Target, a bacterial N-acetylmuramoyl-L-alanine amidase: MAATATSVVLPPLNWVESPNASARKPGVALDLIVVHDTEGGYQSALSWFSNRHSQVSAHIVLKEDGSEATQMVPYSNKAWHCSSFNSRSIGLEMAGFAKKGYGEHEWAVAARIVAFLLHKHGIPVRWAKNGQGSGFCRHYDLGAAGGGHHDPTSDDAVWQTFVNRVKHEVQRGGFRPEWGRH

Starting minibinder: MTEEEKDELYEDLSKYPDEELKEAYKMSVKSKLGGPDPETEEEAEKFRESFDILMDVYDERFER

Co-folded model of the target and the binder:
């Protein structure tokens, strides 16, 4: 029996364009990945972010079971997900609800996606606590300046586990450049 | 938003199944979504108008 631990792979990625996107501010470098949750289902998030009247969006939405994701905004444009941080960032939304938590596989796939984005955009592999400096963080880490949100978790121990997994995924490498090519 | 855009959103949301309307409400009500860049007042106003319509539909269906 060769029951090896299965390495997490990037899921199939769909493209569903959101109209809720705009140009990034000139002179602002893309240097931050912000992780959110949707507080809704995967399909509900895709539908709402595609509604031109909702005025909200994200770059990538990840399905609750980690089996697929959808890109909705080109990386060259800002999505509308974290207020004054929009122009410098890419938003990843984990489908689900903070009170219920997220399955281990969704967390693992989210970490692989963050690692891919850090690699693709040359962003440092570090937890940008309080939105300070380049790297990746929770929407929660942005505090009032990012809209005062608490997602995807306010538990630093849970988040530190995620940070460690992202670092591992960056070291593991092997990213396919065509994933998320929009 | 124009009055036509507001009417369109109202009609669209009125057709949402109950669960989908509740989720759209939560996605917009919660401080998590962040909304448009605050330096773009036009976009911020559209968000507030959109949110008001969503709240109207939600309240009519679930509050009486």

Every structure and binding outcome here is a computed prediction, and none has been measured in an experiment.

## Candidate 1: S31→L

The short version for S31→L: likely no change in binding from the reference, which is the starting design. The binder's loop serine makes a backbone hydrogen bond to target H149. Leucine instead rests against target F49, V56 and H81, while binder P36 loses target W80. The gains and losses may cancel, and the edit is not kept.

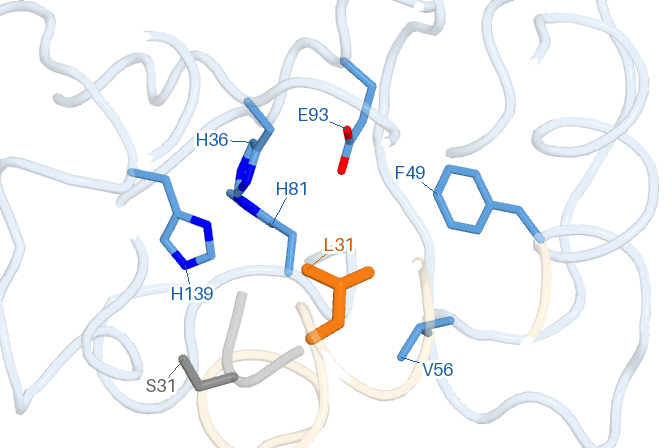
S31→L near target F49, V56 and H81, with the old binder laid onto the new pose, the old side chain gray, the new one orange and target residues blue. Throughout, dashed lines are the polar contacts of just the one model drawn; a bond that most other predictions lack is treated as absent in the text.

## Candidate 2: E5→L and S50→L

Think of E5→L with S50→L as a predicted downgrade to binding. In the reference, binder E5 in helix 1 lies against target H53, and binder S50 in helix 3 hydrogen-bonds to that histidine's backbone. Leucine side chains cannot form hydrogen bonds, but the variant has no reliable pose, and neither edit can be singled out. Both are dropped.

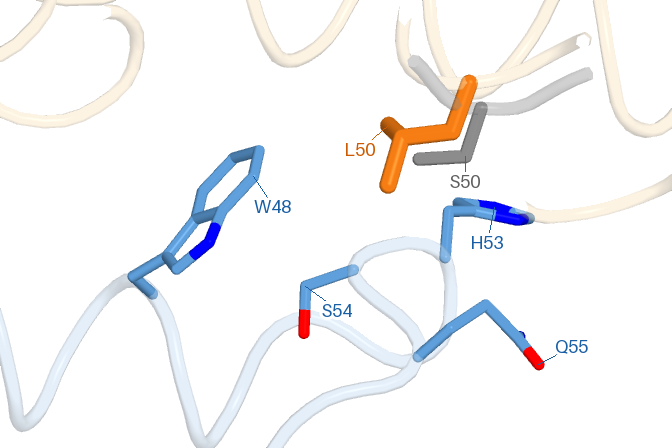
S50→L beside target W48, H53, S54 and Q55.

## Candidate 3: M27→F and P36→K

For M27→F with P36→K, the computed result is a loss of binding relative to the reference. Binder M27 in helix 2 nestles among target T38, S44, A45 and W48, and binder P36 in the loop meets target Q55 and W80. A rigid ring may fit less well than methionine, or lysine may loosen the loop. The variant cannot be placed with confidence, so the cause stays open. Neither edit is kept.

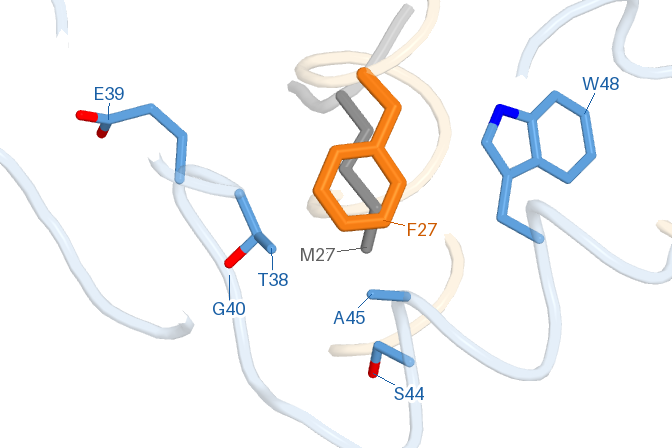
M27→F among target T38, S44, A45 and W48.

## Candidate 4: S31→A

With the reference as the baseline, S31→A leaves predicted affinity about level. The backbone hydrogen bond to target H149 goes, and alanine only grazes target V56 and H149. Binder K30 gains a salt bridge to target D37, while binder P36 loses target Q55. Since leucine also ties, the serine hydroxyl appears dispensable here. Serine stays.

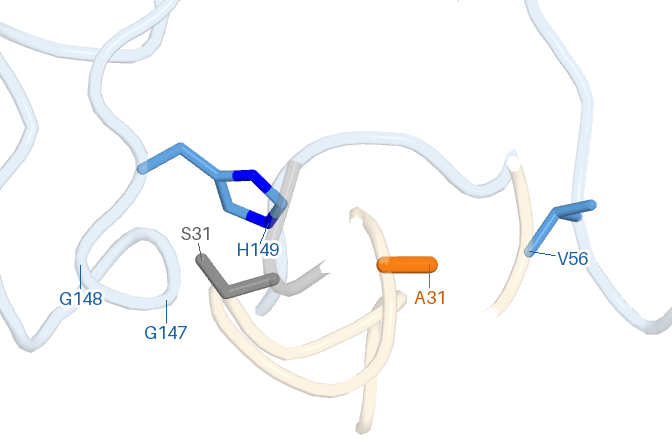
S31→A near target V56 and H149.

## Candidate 5: S28→M and K30→N

The short version for S28→M with K30→N: likely better binding. Both sit in the binder's helix 2. Position 28 trades a hydrogen bond to target W48 for packing against target W48 and V56, a greasy surface that should suit methionine. Position 30 touches target E39 before and after. The contacts point toward methionine, but neither edit is tested alone. Both enter the new reference.

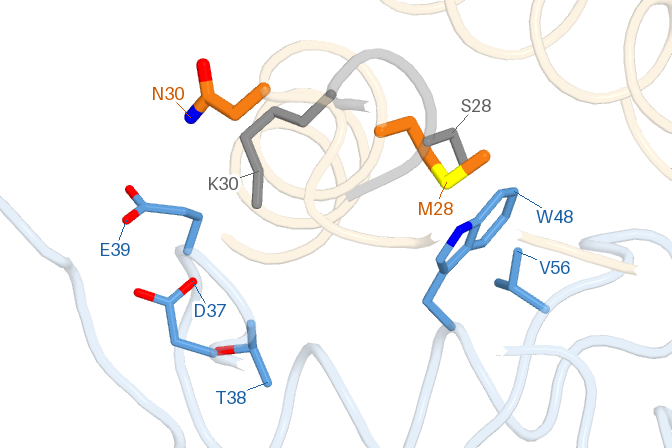
S28→M and K30→N with target W48, V56 and E39.

## Candidate 6: K32→M

Think of K32→M as a large predicted downgrade to binding. In this reference, the binder's loop lysine only brushes target H139, H149 and H150. Methionine keeps a long side chain but removes the charge, and the variant has no dependable pose. Such light contacts do not explain so large a loss. The edit is dropped.

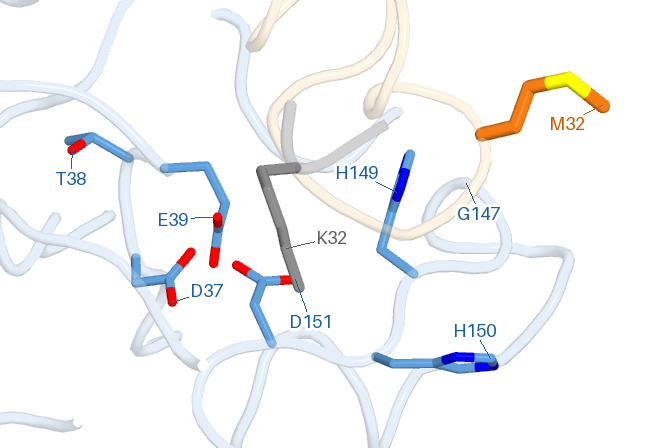
K32→M near target H149, H150 and D151, with the variant laid onto the earlier design's pose.

## Candidate 7: A24→I

Binding of the A24→I variant is computed to show a large gain over the reference. Alanine and isoleucine both face target W48 from helix 2, but the larger side chain plausibly fills the space beside the indole ring better. Binder D12 gains a hydrogen bond to target N51, and binder E20 and M27 reach target S44 and F49, respectively. Binder Y16 loses target W48 and N51, and binder L54 loses its packing on W48. This candidate becomes the reference.

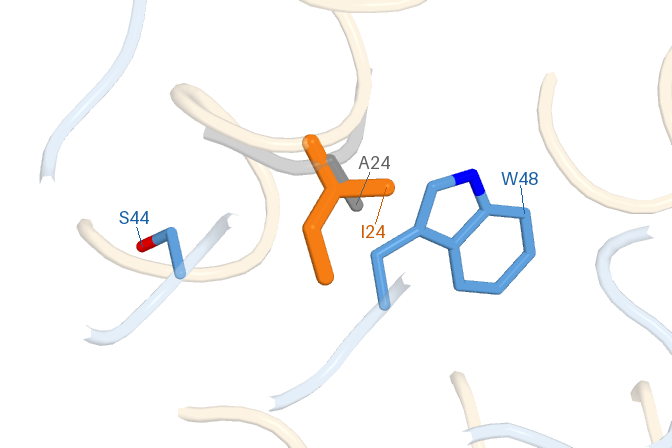
A24→I beside target S44 and W48.

## Candidate 8: K32→P

With the reference as the baseline, K32→P raises predicted affinity. Here the lysine lies against target H149 and bonds to it through the backbone. Proline keeps only the packing, and binder S31 also loses its bond to H149. Meanwhile, binder Y16 gains packing and a hydrogen bond at target S47, and binder I24 reaches target S44. Proline restricts backbone motion and may hold the loop in a useful shape. The edit is carried forward.

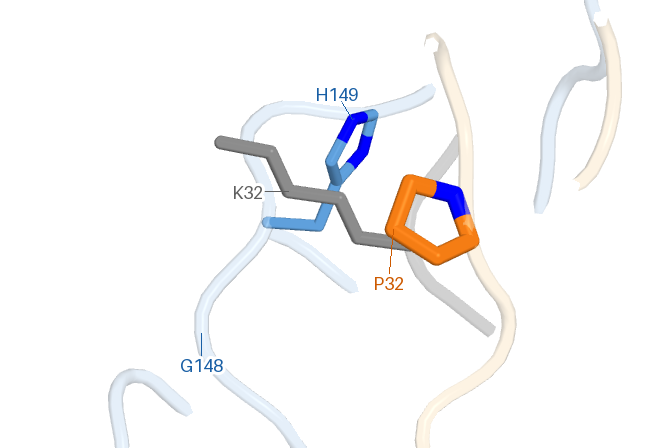
K32→P beside target G148 and H149.

## Candidate 9: E8→N and L33→H

The short version for E8→N with L33→H: likely much worse binding. Binder E8 in helix 1 forms a salt bridge with target R52 and a hydrogen bond with target H53, whereas the shorter, neutral asparagine hardly reaches either. Binder L33 in the loop fills a pocket of target H36, F49, V56, S57 and H81, whereas histidine only skims target H149. Either loss could matter, and both edits are dropped.

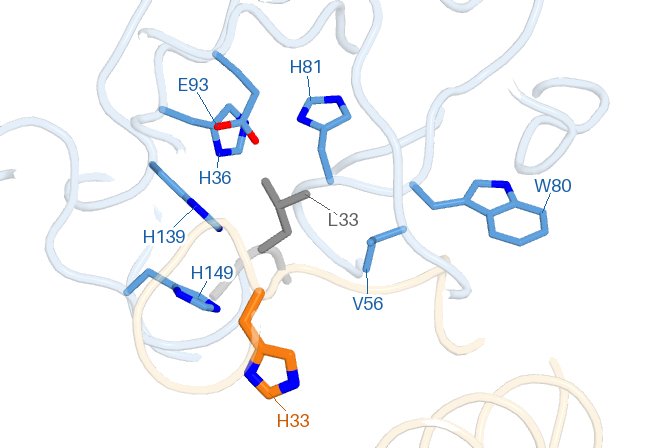
L33→H with target H36, V56, H81 and H149.

## Candidate 10: P32→R

Think of P32→R as a downgrade to predicted binding. Arginine keeps the packing on target H149, and backbone hydrogen bonds to it return from binder positions 31 and 32. However, binder L33 loses target H36 and H81, and binder I24 loses target S44. A more flexible loop may seat the leucine less well, outweighing the restored bonds. Proline stays.

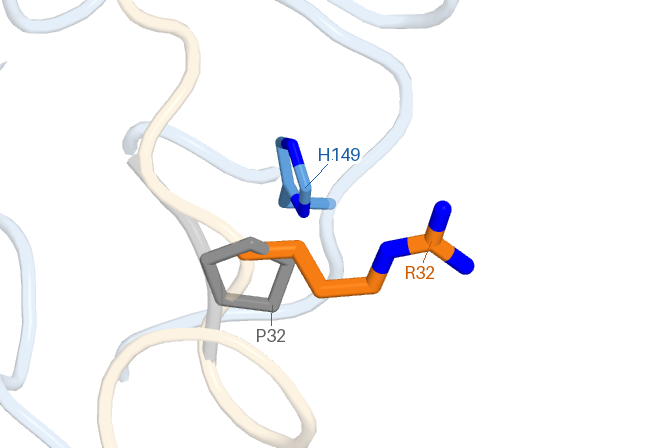
P32→R beside target H149.

## Candidate 11: D37→T

For binder D37→T, the modelled result is a large loss of binding relative to the reference. The loop aspartate forms a salt bridge with target K25 and lies against target S83 and S84. Threonine cannot keep that charge pair. The pose shifts, and it hydrogen-bonds to target H81, S83 and G146, while binder L33 loses target H36 and F49. The new bonds apparently do not repay the lost salt bridge and pocket contacts. The edit is dropped.

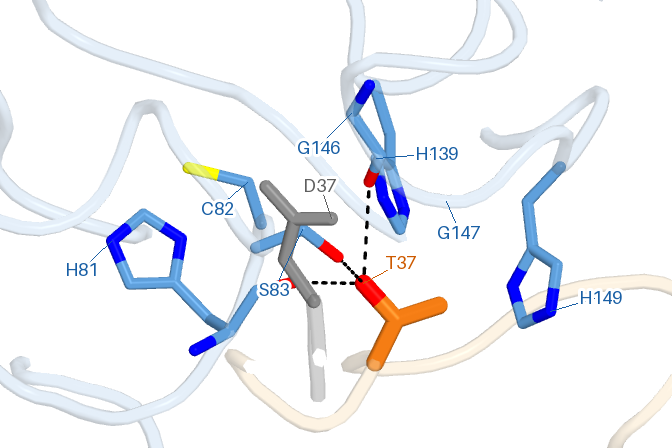
D37→T near target H81, S83 and G146, with the old binder laid onto the new pose.

## Candidate 12: E23→Q

With the reference as the baseline, E23→Q keeps predicted affinity about the same. The glutamate in binder helix 2 touches and hydrogen-bonds to target S44. Glutamine keeps the bond and adds one to the backbone of target G41. The negative charge seems unnecessary, and the reference is unchanged.

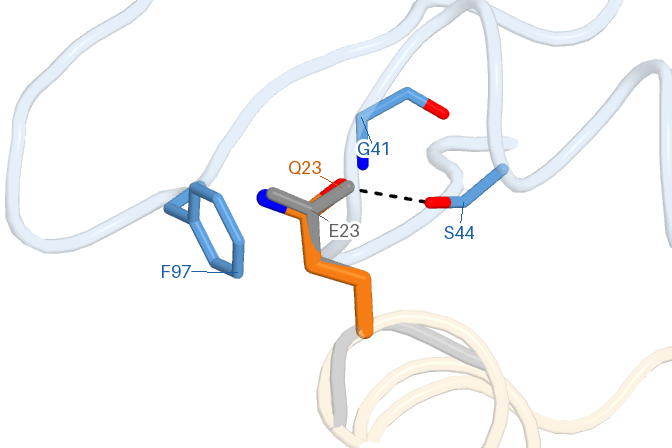
E23→Q beside target G41 and S44.

## Candidate 13: E23→L

The short version for E23→L: likely no change in binding. Leucine gives up the hydrogen bond to target S44 and leans on target G40 instead. With charged, neutral polar and hydrophobic residues all level, this position looks tolerant. Glutamate stays.

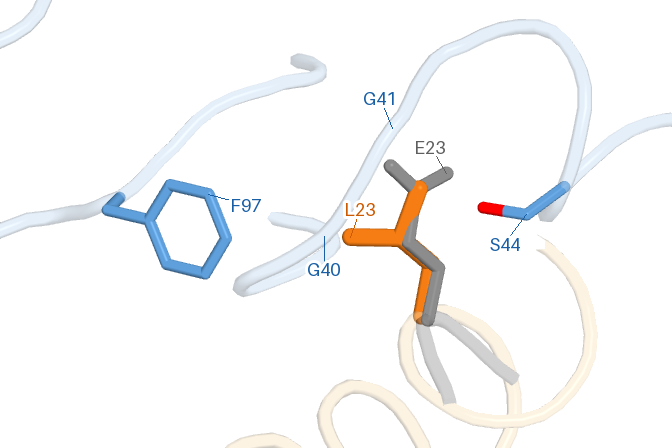
E23→L near target G40, G41 and S44.

## Candidate 14: D12→L

Think of D12→L as a steep predicted downgrade to binding. The aspartate in binder helix 1 hydrogen-bonds to target N51, which leucine scarcely touches. Binder Y16 and E20 also lose packing on target S47 and S44, respectively, although the binder loop gains polar contacts. The aspartate probably helps hold this side of the interface in place. The edit is dropped.

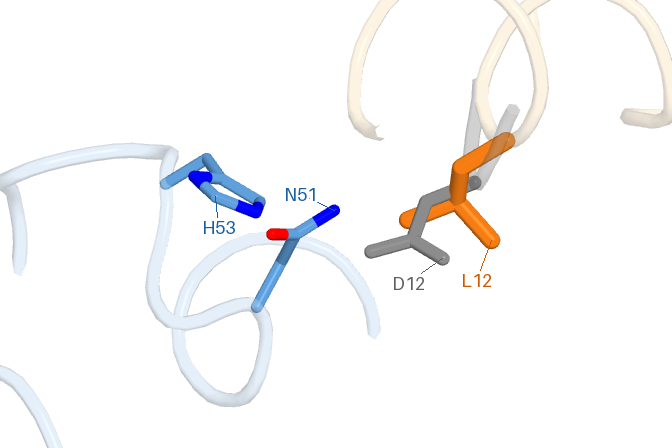
D12→L beside target N51 and H53.

## Candidate 15: P36→W

Binding of the P36→W variant is predicted to fall far below the reference. Tryptophan meets the same target residues as the loop proline, Q55 and W80. Elsewhere, binder Y16 and S50 lose hydrogen bonds to the backbone of target S47 and S54, respectively. The local contacts do not explain the loss, though added bulk or lost rigidity could disturb the fit. Proline stays.

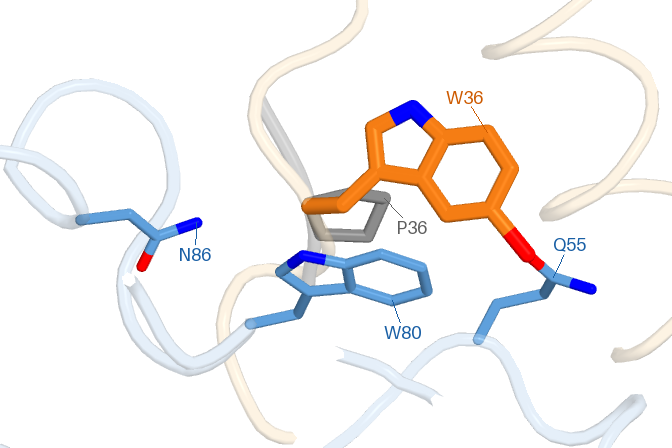
P36→W beside target Q55 and W80.

## Candidate 16: L54→M

With the reference as the baseline, L54→M sharply lowers predicted affinity. The leucine in binder helix 3 only grazes target W48, and methionine has no stable target contact. In helix 1, binder E8, L9 and D12 lose contacts with target H53, W48 and N51, respectively. This suggests that leucine supports the arrangement of the binder's own helices. The edit is dropped.

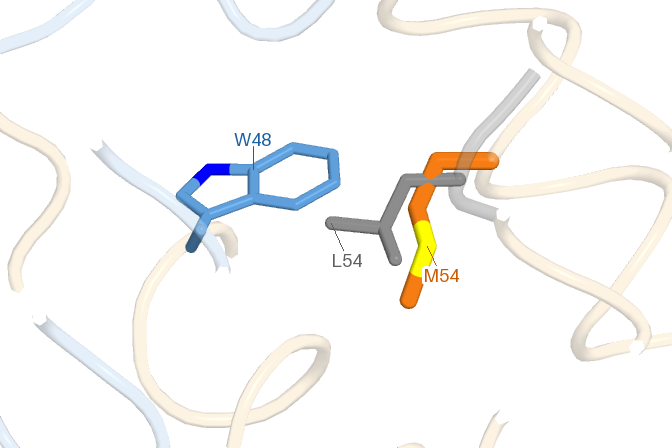
L54→M near target W48.

## Candidate 17: L33→R and I53→K

The short version for L33→R with I53→K: likely much worse binding. Arginine leaves the pocket that binder L33 fills, making only a backbone hydrogen bond with target H150. Binder position 53 in helix 3 has no lasting target contact either way, but lysine could disturb the fold. Binder M1, E5 and E8 also lose contacts with target H53. Burying a charge in the pocket would be costly, yet the two effects cannot be separated. Both edits are dropped.

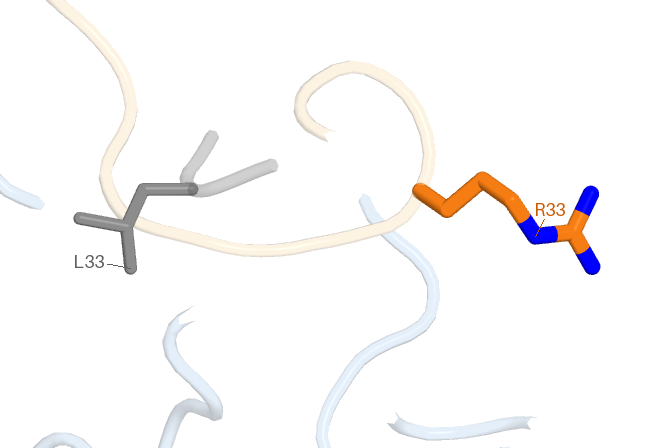
L33→R, with the old binder laid onto the new pose and no target residue close enough to be drawn.

## The final design and what the target favors

The best design overall is candidate 8, carrying A24→I, S28→M, K30→N and K32→P. Its modelled interface is confident, and it is predicted to bind far better than the start.

Final sequence: MTEEEKDELYEDLSKYPDEELKEIYKMMVNSPLGGPDPETEEEAEKFRESFDILMDVYDERFER

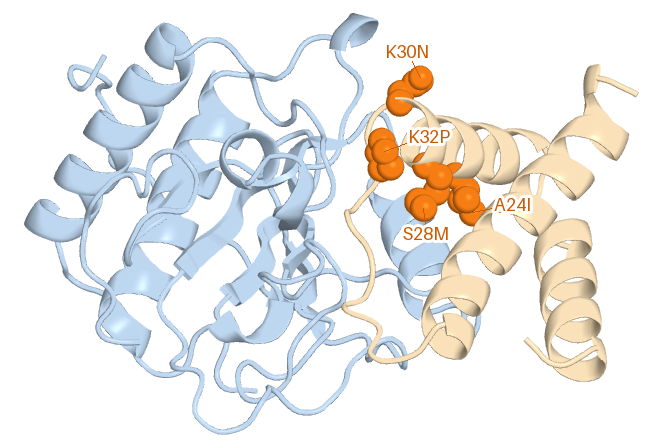
The whole final complex, with the target pale blue, the binder pale orange and side chains that differ from the start as orange spheres.

The predictions favor hydrophobic side chains around target W48, F49 and V56, supplied by binder L9, L13, I24, M27, M28 and F47. Isoleucine at 24 has the clearest support, while methionine at 28 is tested only alongside asparagine at 30.

In the binder loop, they favor proline at 32 and 36, and a backbone at G34 and G35 that hydrogen-bonds to target H81 and S83. Leucine at 33 appears to suit the pocket by target F49, V56 and H81, though its replacements are tested only with other edits.

Around this core, they favor polar partners: binder D12 for target N51, binder D37 for target K25 and, less certainly, binder E8 for target R52 and H53. Binder positions 23 and 31 tolerate the substitutions tried.

The predictions argue against removing the aspartates at binder 12 and 37, placing a long flexible side chain at 32 or tryptophan at 36, and swapping L54 for methionine, even though that leucine hardly meets the target.